# Designing a minibinder against a Paenibacillus carrier domain-containing protein

The target, a carrier domain-containing protein from Paenibacillus, or possibly one domain of it: MMDSKIFEIIKDVVNSYLLELDQVVVIESEVIYGNNKIEYALSSDEYMASISILQNLTYDFFVLDIESETAIVSKTEQFKEIDELFCDLKVDIASFANFKK

The starting binder, 88 residues long: NLVGKTVYELLKDAIDNDDIFFAGFLIIFVALKKGDRRGERYKEKKIDKEFISELIEHAKKKIEILGEEYKEVKEEIKKFIKLLEKLQ

Predicted complex (target, then binder):
């Protein structure tokens, strides 16, 4: 129960933050893998992002360009506290939402 | 560093590294997102059948190797296999 609490908090943060954005970002997939990780597939008109967050606060952020079918962002970080992760998560989602060619 | 790699290179790397969930993300990208964003383009695009078959075989092997504690993971992989079979 306590282990799954972190993933519910993450779900609240992600969904709340997406509502604040001016740009359209769609959650294509949101999956919790037991008490190991939560994973997102997000999309915009031109890009698709993968976000992976492990129980130990390892954070992976990855962006594909739909037109070129290539990776344009790949980032892995481990955080000590979840609030630090949320700061990066929001910055990365906002950046993803505003990517322009 | 993954920057600059194509989706197909990433799929092969994901399978080679047993990252079935990242492979699933890439398949969602290929099968659904590209088509949806391009209107009817997905219906007209051909998907490399040989590549999809290779991915299916790899995913089936992973299901055989995974233990009982990964039952939910096995079910997700089975769903991705069914999606891949429909794309052929």
């Amino acid at each position: 129960m306590m282990d799954s609490k972190i993933f519910e908090i993450i779900k609240d943060v992600v969904n709340s933050y997406l509502l604040e954005l001016d740009q359209v970002v769609v959650i294509e997939s949101e999956v919790i893998y037991g008490n190991n990780k939560i994973e997102y597939a997000l999309s915009s008109d031109e890009y698709m992002a993968s976000i992976s967050i492990l129980q130990n606060l390892t954070y992976d952020f990855f962006v594909l360009d739909i037109e070129s079918e290539t990776a344009i962002v790949s980032k892995t970080e481990q955080f000590k506290e979840i609030d630090e992760l949320f700061c990066d998560l929001k910055v990365d989602i906002a950046s993803f939402a505003n990517f322009k060619k | 560093n993954l920057v600059g790699k194509t989706v197909y290179e990433l799929l092969k790397d994901a399978i080679d590294n047993d990252d079935i969930f990242f492979a699933g993300f890439l398949i969602i990208f290929v099968a659904l997102k590209k088509g949806d964003r391009r209107g009817e383009r997905y219906k007209e695009k051909k998907i490399d059948k040989e590549f999809i078959s290779e991915l299916i075989e790899h995913a089936k092997k992973k299901i055989e190797i995974l233990g009982e504690e990964y039952k939910e993971v096995k079910e997700e992989i089975k769903k991705f296999i069914k999606l891949l079979e429909k794309l052929q």

The site lies mainly on the target's strands. Target M48, F62, L64 and I66 offer a hydrophobic surface, while target E28, Y33, K37, E39, E67 and E69 supply polar and charged groups. The binder lays helix 2 across this surface, and its G4, K5 and V7 form backbone hydrogen bonds with target A71 and E69.

Every structure and outcome described here is computed, and none is measured. Each mutant is built from the best design so far, the incumbent, and compared with it. Edits always refer to the binder.

## Mutant 1

T6D + F29M + R37P gives a predicted loss. No reliable pose emerges, so the new contacts are unknown. In the incumbent, binder F29 rests against target M48, L64, I66 and E69, whereas binder T6 only grazes the target and R37 has no stable contact. Methionine gives up a broad aromatic face, and proline may disrupt helix 2; either could be responsible.

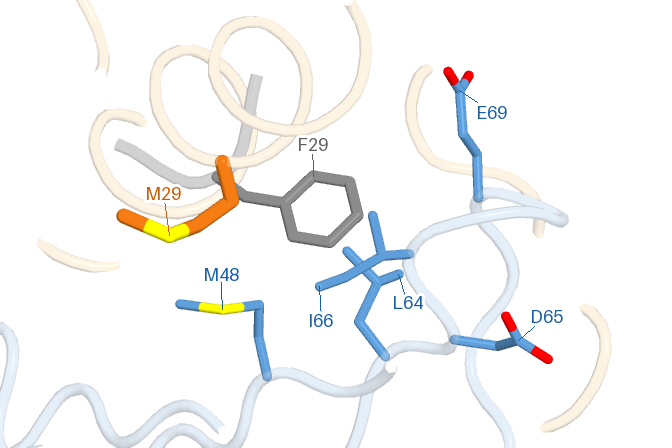
F29M near target M48, L64, I66 and E69, with the old side chain gray, the new one orange and target residues blue. Each close-up shows one of several predicted models, with close polar atoms joined by dashes; a bond that most other predictions lack is treated as absent in the text.

## Mutant 2

With F22W + R37Y, the modelled interface deteriorates. Again the binder cannot be placed with confidence. Its F22 lies against target F62, where the larger tryptophan may fit poorly, although the loss of charge at binder position 37 could also matter. The starting design remains the incumbent.

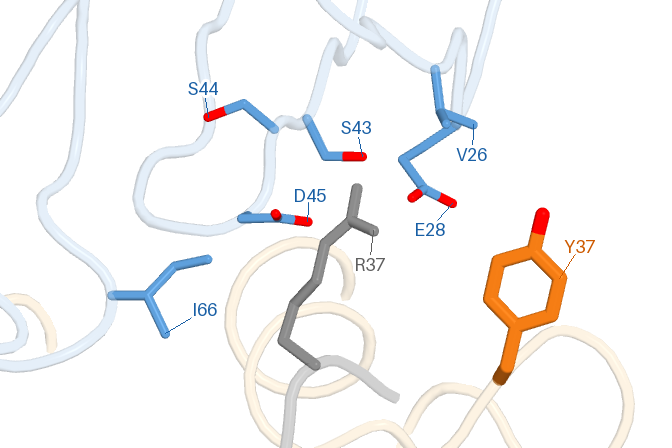
R37Y overlaid on the earlier design's pose, near target E28, S43, D45 and I66.

## Mutant 3

F21E + E54R brings a large predicted gain. Like the phenylalanine before it, binder E21 lies against target Y33 and K37, but it adds a salt bridge to that lysine. Binder position 54, in helix 3, has no lasting contact before or after.

Elsewhere, binder K33 reaches target I66, binder R41 pairs with target E69, and binder K62 hydrogen-bonds to target Y33. Charge complementarity at position 21 is the likeliest explanation, though it is not isolated. Both edits are carried forward.

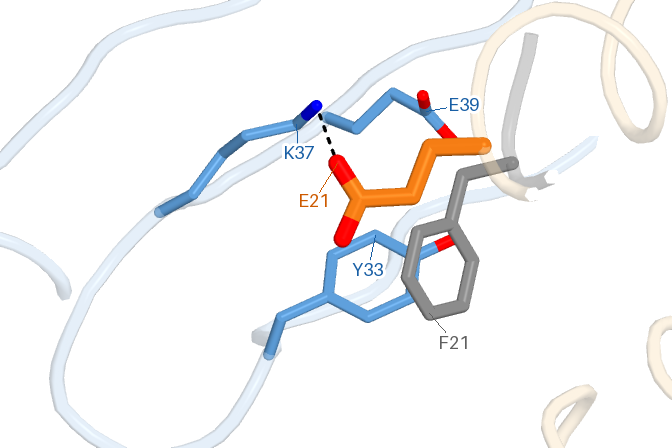
F21E beside target Y33, K37 and E39.

## Mutant 4

K5R + K33I produces a large predicted loss. Binder R5 retains the backbone hydrogen bond to target A71. In helix 2, binder K33 lies along target M48 and I66, but isoleucine touches target E69 instead. A short, branched side chain probably cannot match the reach of lysine, and it also removes a positive charge from an acidic neighbourhood.

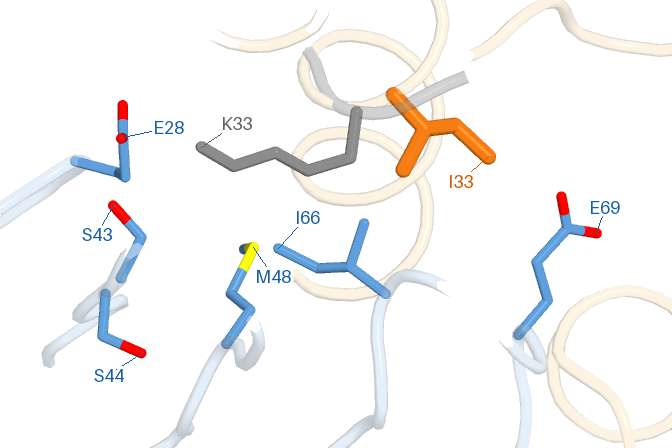
K33I among target E28, M48, I66 and E69.

## Mutant 5

The modelled interface deteriorates sharply with F25T + Y70K + V73K. Binder F25 covers target A41, M48, A49, S50, F62 and L64; threonine offers only a hydrogen bond to target E39. Binder K70 abandons the tyrosine's contacts with target E28, S29 and E30, and K73 makes no stable contact. The pose shifts, and binder F29 leaves target I66 and E69. Losing the central ring is a plausible main cause.

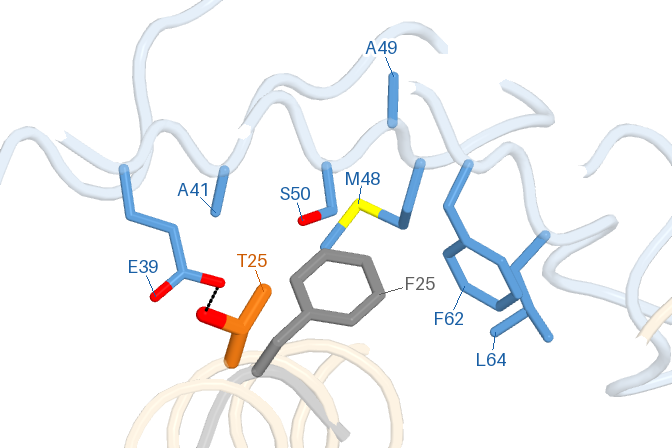
F25T with target E39, A41, M48, S50, F62 and L64.

## Mutant 6

With K62M + Y70I, the modelled interface improves. Binder K62, in helix 3, has a hydrogen bond to target Y33 and a salt bridge to target E39, whereas methionine merely brushes target V31 and Y33. Binder I70, in a loop, keeps only target S29 among the tyrosine's partners. The contacts do not explain the gain, though methionine may be easier than lysine to shield from water. This mutant becomes the incumbent.

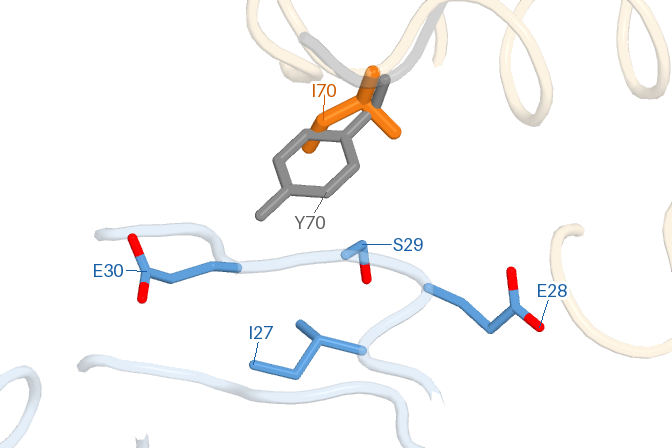
Y70I beside target residues I27 to E30.

## Mutant 7

E40K + E50K leaves the modelled interface essentially unchanged. Neither position, in binder helices 2 and 3, holds a contact with the target before or after. Adding positive charge away from the site appears to achieve little here, and the incumbent stays.

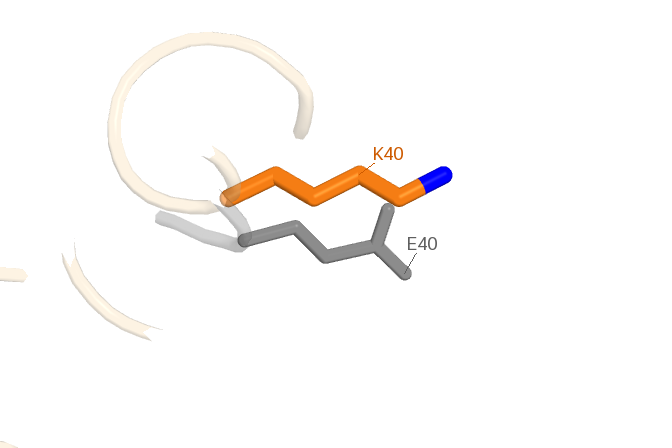
E40K, with no target residue close enough to be drawn.

## Mutant 8

A predicted loss follows from E21R + F25L. Binder R21 still touches target Y33, but puts a positive charge beside target K37 where there was a salt bridge. Binder L25 reaches only target S50, and binder F22 loses target F62. Both charge repulsion and the smaller, nonaromatic side chain could contribute.

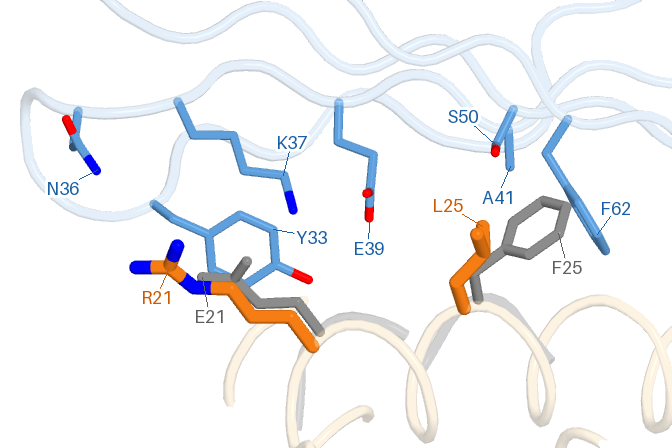
E21R + F25L with target Y33, K37, A41, S50 and F62.

## Mutant 9

L26E + F29Q causes a large predicted loss. The model finds no dependable pose. In the incumbent, binder L26 skims target L64, and binder F29 covers target M48, L64 and I66. A carboxylate and an amide would be costly to bury on that nonpolar surface, which may explain the result.

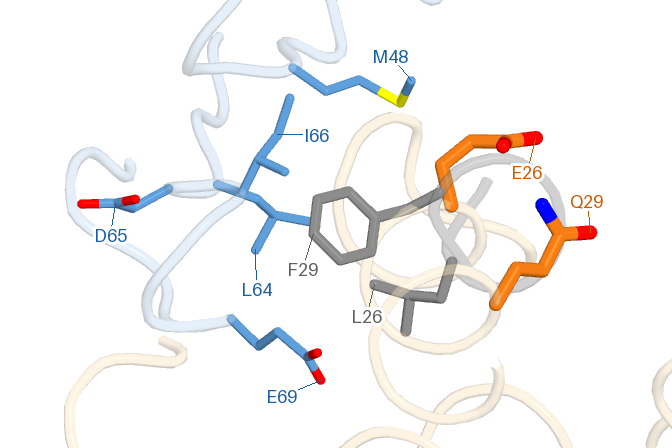
L26E + F29Q overlaid on the earlier design's pose, near target M48, L64, I66 and E69.

## Mutant 10

G39A + E50K + K86E yields a predicted gain. None of these helical positions has a stable target contact, so the effect is presumably indirect. Alanine favours a helix more than glycine does and may steady helix 2, but no mutant tests it alone.

Binder K33 gains a salt bridge to target E28, while binder K34 hydrogen-bonds to the backbone of target I66 and lies against target E69. Some contacts go, including the pairing of binder R41 with target E69. All three edits pass into the new incumbent.

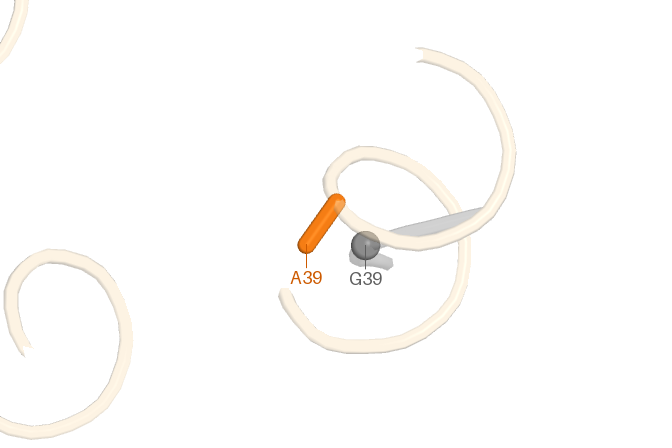
G39A, with no target residue near enough to appear.

## Mutant 11

With L10Q + E21L, the modelled interface deteriorates markedly. Binder L21 spreads over target V31, Y33, K37 and E39 but cannot form the salt bridge, so its wider contact may be a poor exchange. In helix 1, binder Q10 presses a polar group against target F62, where leucine only brushed the surface. That too may be unfavourable.

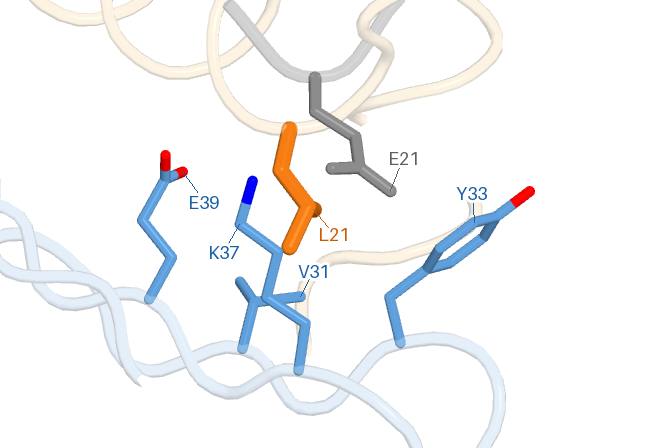
E21L with target V31, Y33, K37 and E39.

## Mutant 12

E21K + L26F + K33S gives a large predicted loss. Binder K21 keeps target Y33, but trades the salt bridge to target K37 for a hydrogen bond involving the backbone. Binder S33 loses target E28 and M48 and scarcely reaches I66, while neighbouring binder K34 loses target I66 and E69. Binder F26 adds contact with target F62 and L64, but any benefit seems outweighed.

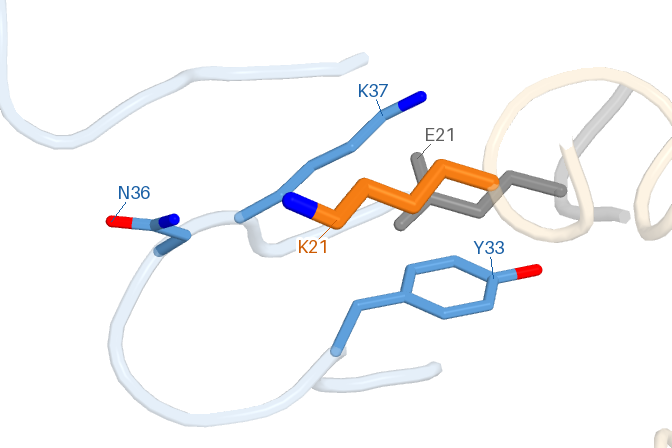
E21K beside target Y33, N36 and K37.

## Mutant 13

The predicted loss from V7Y + K33T is large. Binder Y7 retains the backbone hydrogen bond to target E69 but loses target L64, as does binder F25; the bulky ring may disturb their shared packing. Binder T33 keeps target I66 but neither M48 nor the salt bridge to E28. As in mutants 4 and 12, a shorter, uncharged side chain seems to suit position 33 poorly.

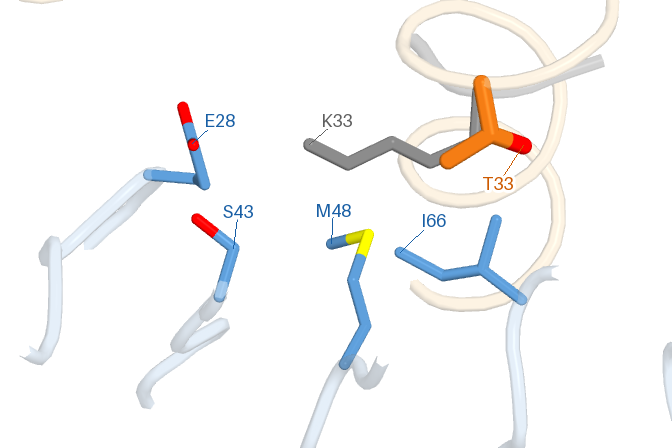
K33T near target E28, S43, M48 and I66.

## Mutant 14

The modelled interface deteriorates with F25T + R38N + L66Y. Binder T25 again swaps broad packing for a hydrogen bond to target E39, and binder N38 forfeits the arginine's salt bridge to target E69. Binder Y66, in a loop, settles against target V31 and Y33, going beyond the leucine's light touch. The loss is smaller than in mutant 5, but both the accompanying edits and the incumbent differ.

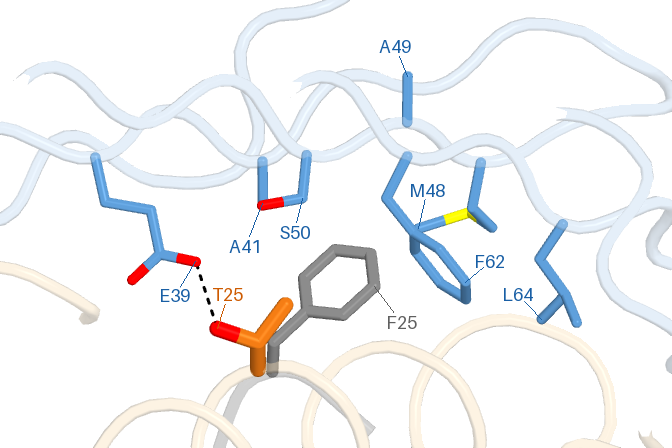
F25T among target E39, M48, A49, F62 and L64.

## Mutant 15

L32R + V73H results in a large predicted loss. Binder R32 adds a salt bridge to target E28, which leucine simply lay against, and binder H73, in helix 4, hydrogen-bonds to the same glutamate. Meanwhile binder K33 loses target E28, M48 and I66. The new side chains may compete with it for E28, so their bonds come at the expense of existing contacts.

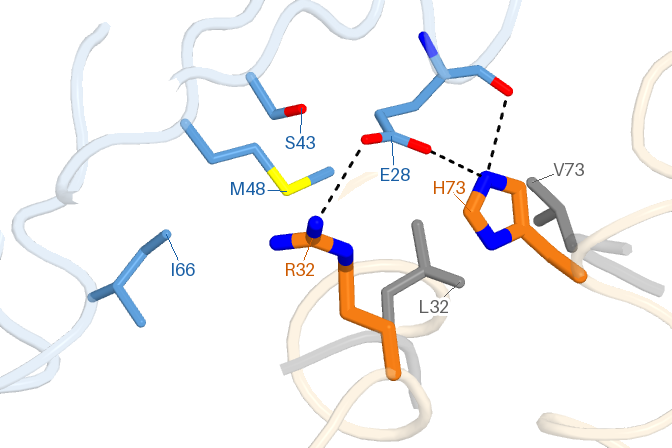
L32R + V73H with target E28, S43, M48 and I66.

## Mutant 16

L10I + L66G leads to a predicted loss. Binder I10 meets target F62 more closely than leucine does, while binder G66 gives up light contact with target S29 and V31. Binder E69 also comes near the like-charged target E30. Glycine may loosen its loop and allow that approach, though the two edits cannot be separated.

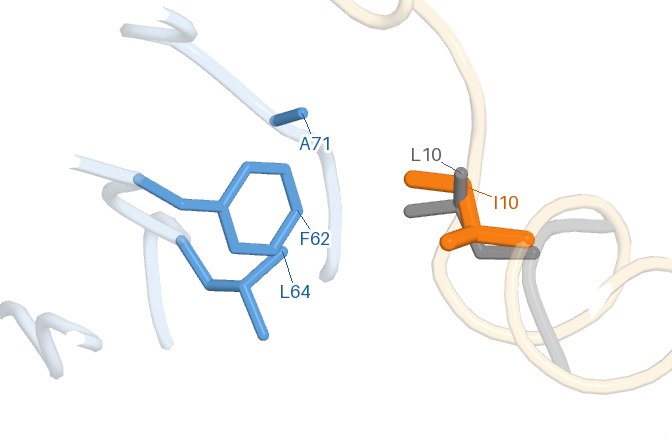
L10I near target F62, L64 and A71.

## Mutant 17

With T6P + L10F + F25R, the modelled interface deteriorates greatly. Binder P6 remains marginal, and binder F10 rests on target L64 and A71. Binder R25 forms salt bridges to target E39 and D60 and a hydrogen bond to S50, but leaves target A41, M48, A49 and L64. Binder F29 and K34 also lose contacts with target I66. The polar bonds apparently do not replace the ring's hydrophobic coverage.

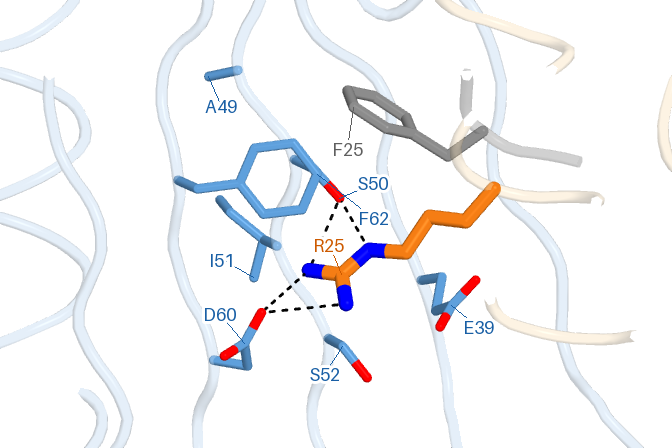
F25R with target E39, S50, D60 and F62.

## What the target asks of a binder

The best design is mutant 10, which carries F21E + G39A + E50K + E54R + K62M + Y70I + K86E. Its modelled interface is confidently placed and shows a large predicted gain over the start.

Its sequence: NLVGKTVYELLKDAIDNDDIEFAGFLIIFVALKKGDRRAERYKEKKIDKKFISRLIEHAKKMIEILGEEIKEVKEEIKKFIKLLEELQ

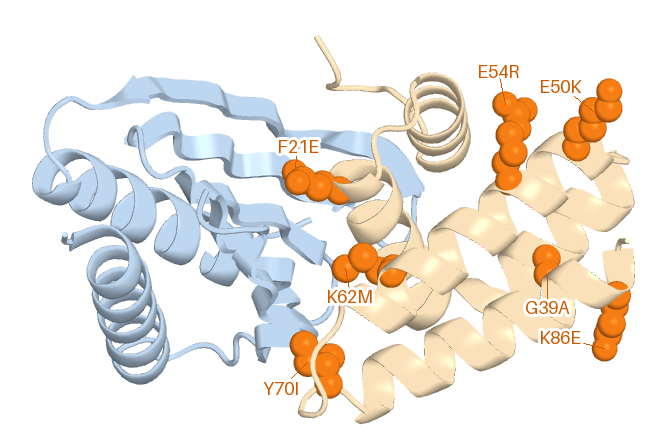
The whole final complex, with the target pale blue, the binder pale orange and side chains that differ from the start as orange spheres.

The predictions favour an aromatic centre on binder helix 2: F25 over target M48, F62 and L64, F29 over target M48, L64 and I66, and F22 against target F62. Binder G4, K5 and V7 add backbone hydrogen bonds to target A71 and E69, with the compact valine also fitting against target L64.

Around that centre, they favour matched charges: glutamate at binder position 21 for target K37, a long lysine at 33 that spans target M48 and I66 and pairs with E28, and binder K34 and R38 facing target E69. At the rim, binder M62 and I70 are favoured as a pair.

The predictions argue against shrinking the central rings or making them polar, placing a positive or hydrophobic residue at binder position 21, shortening binder K33, and crowding target E28. Because every mutant combines edits, these preferences are inferences, best supported at binder positions 21, 25 and 33, where several different replacements point the same way.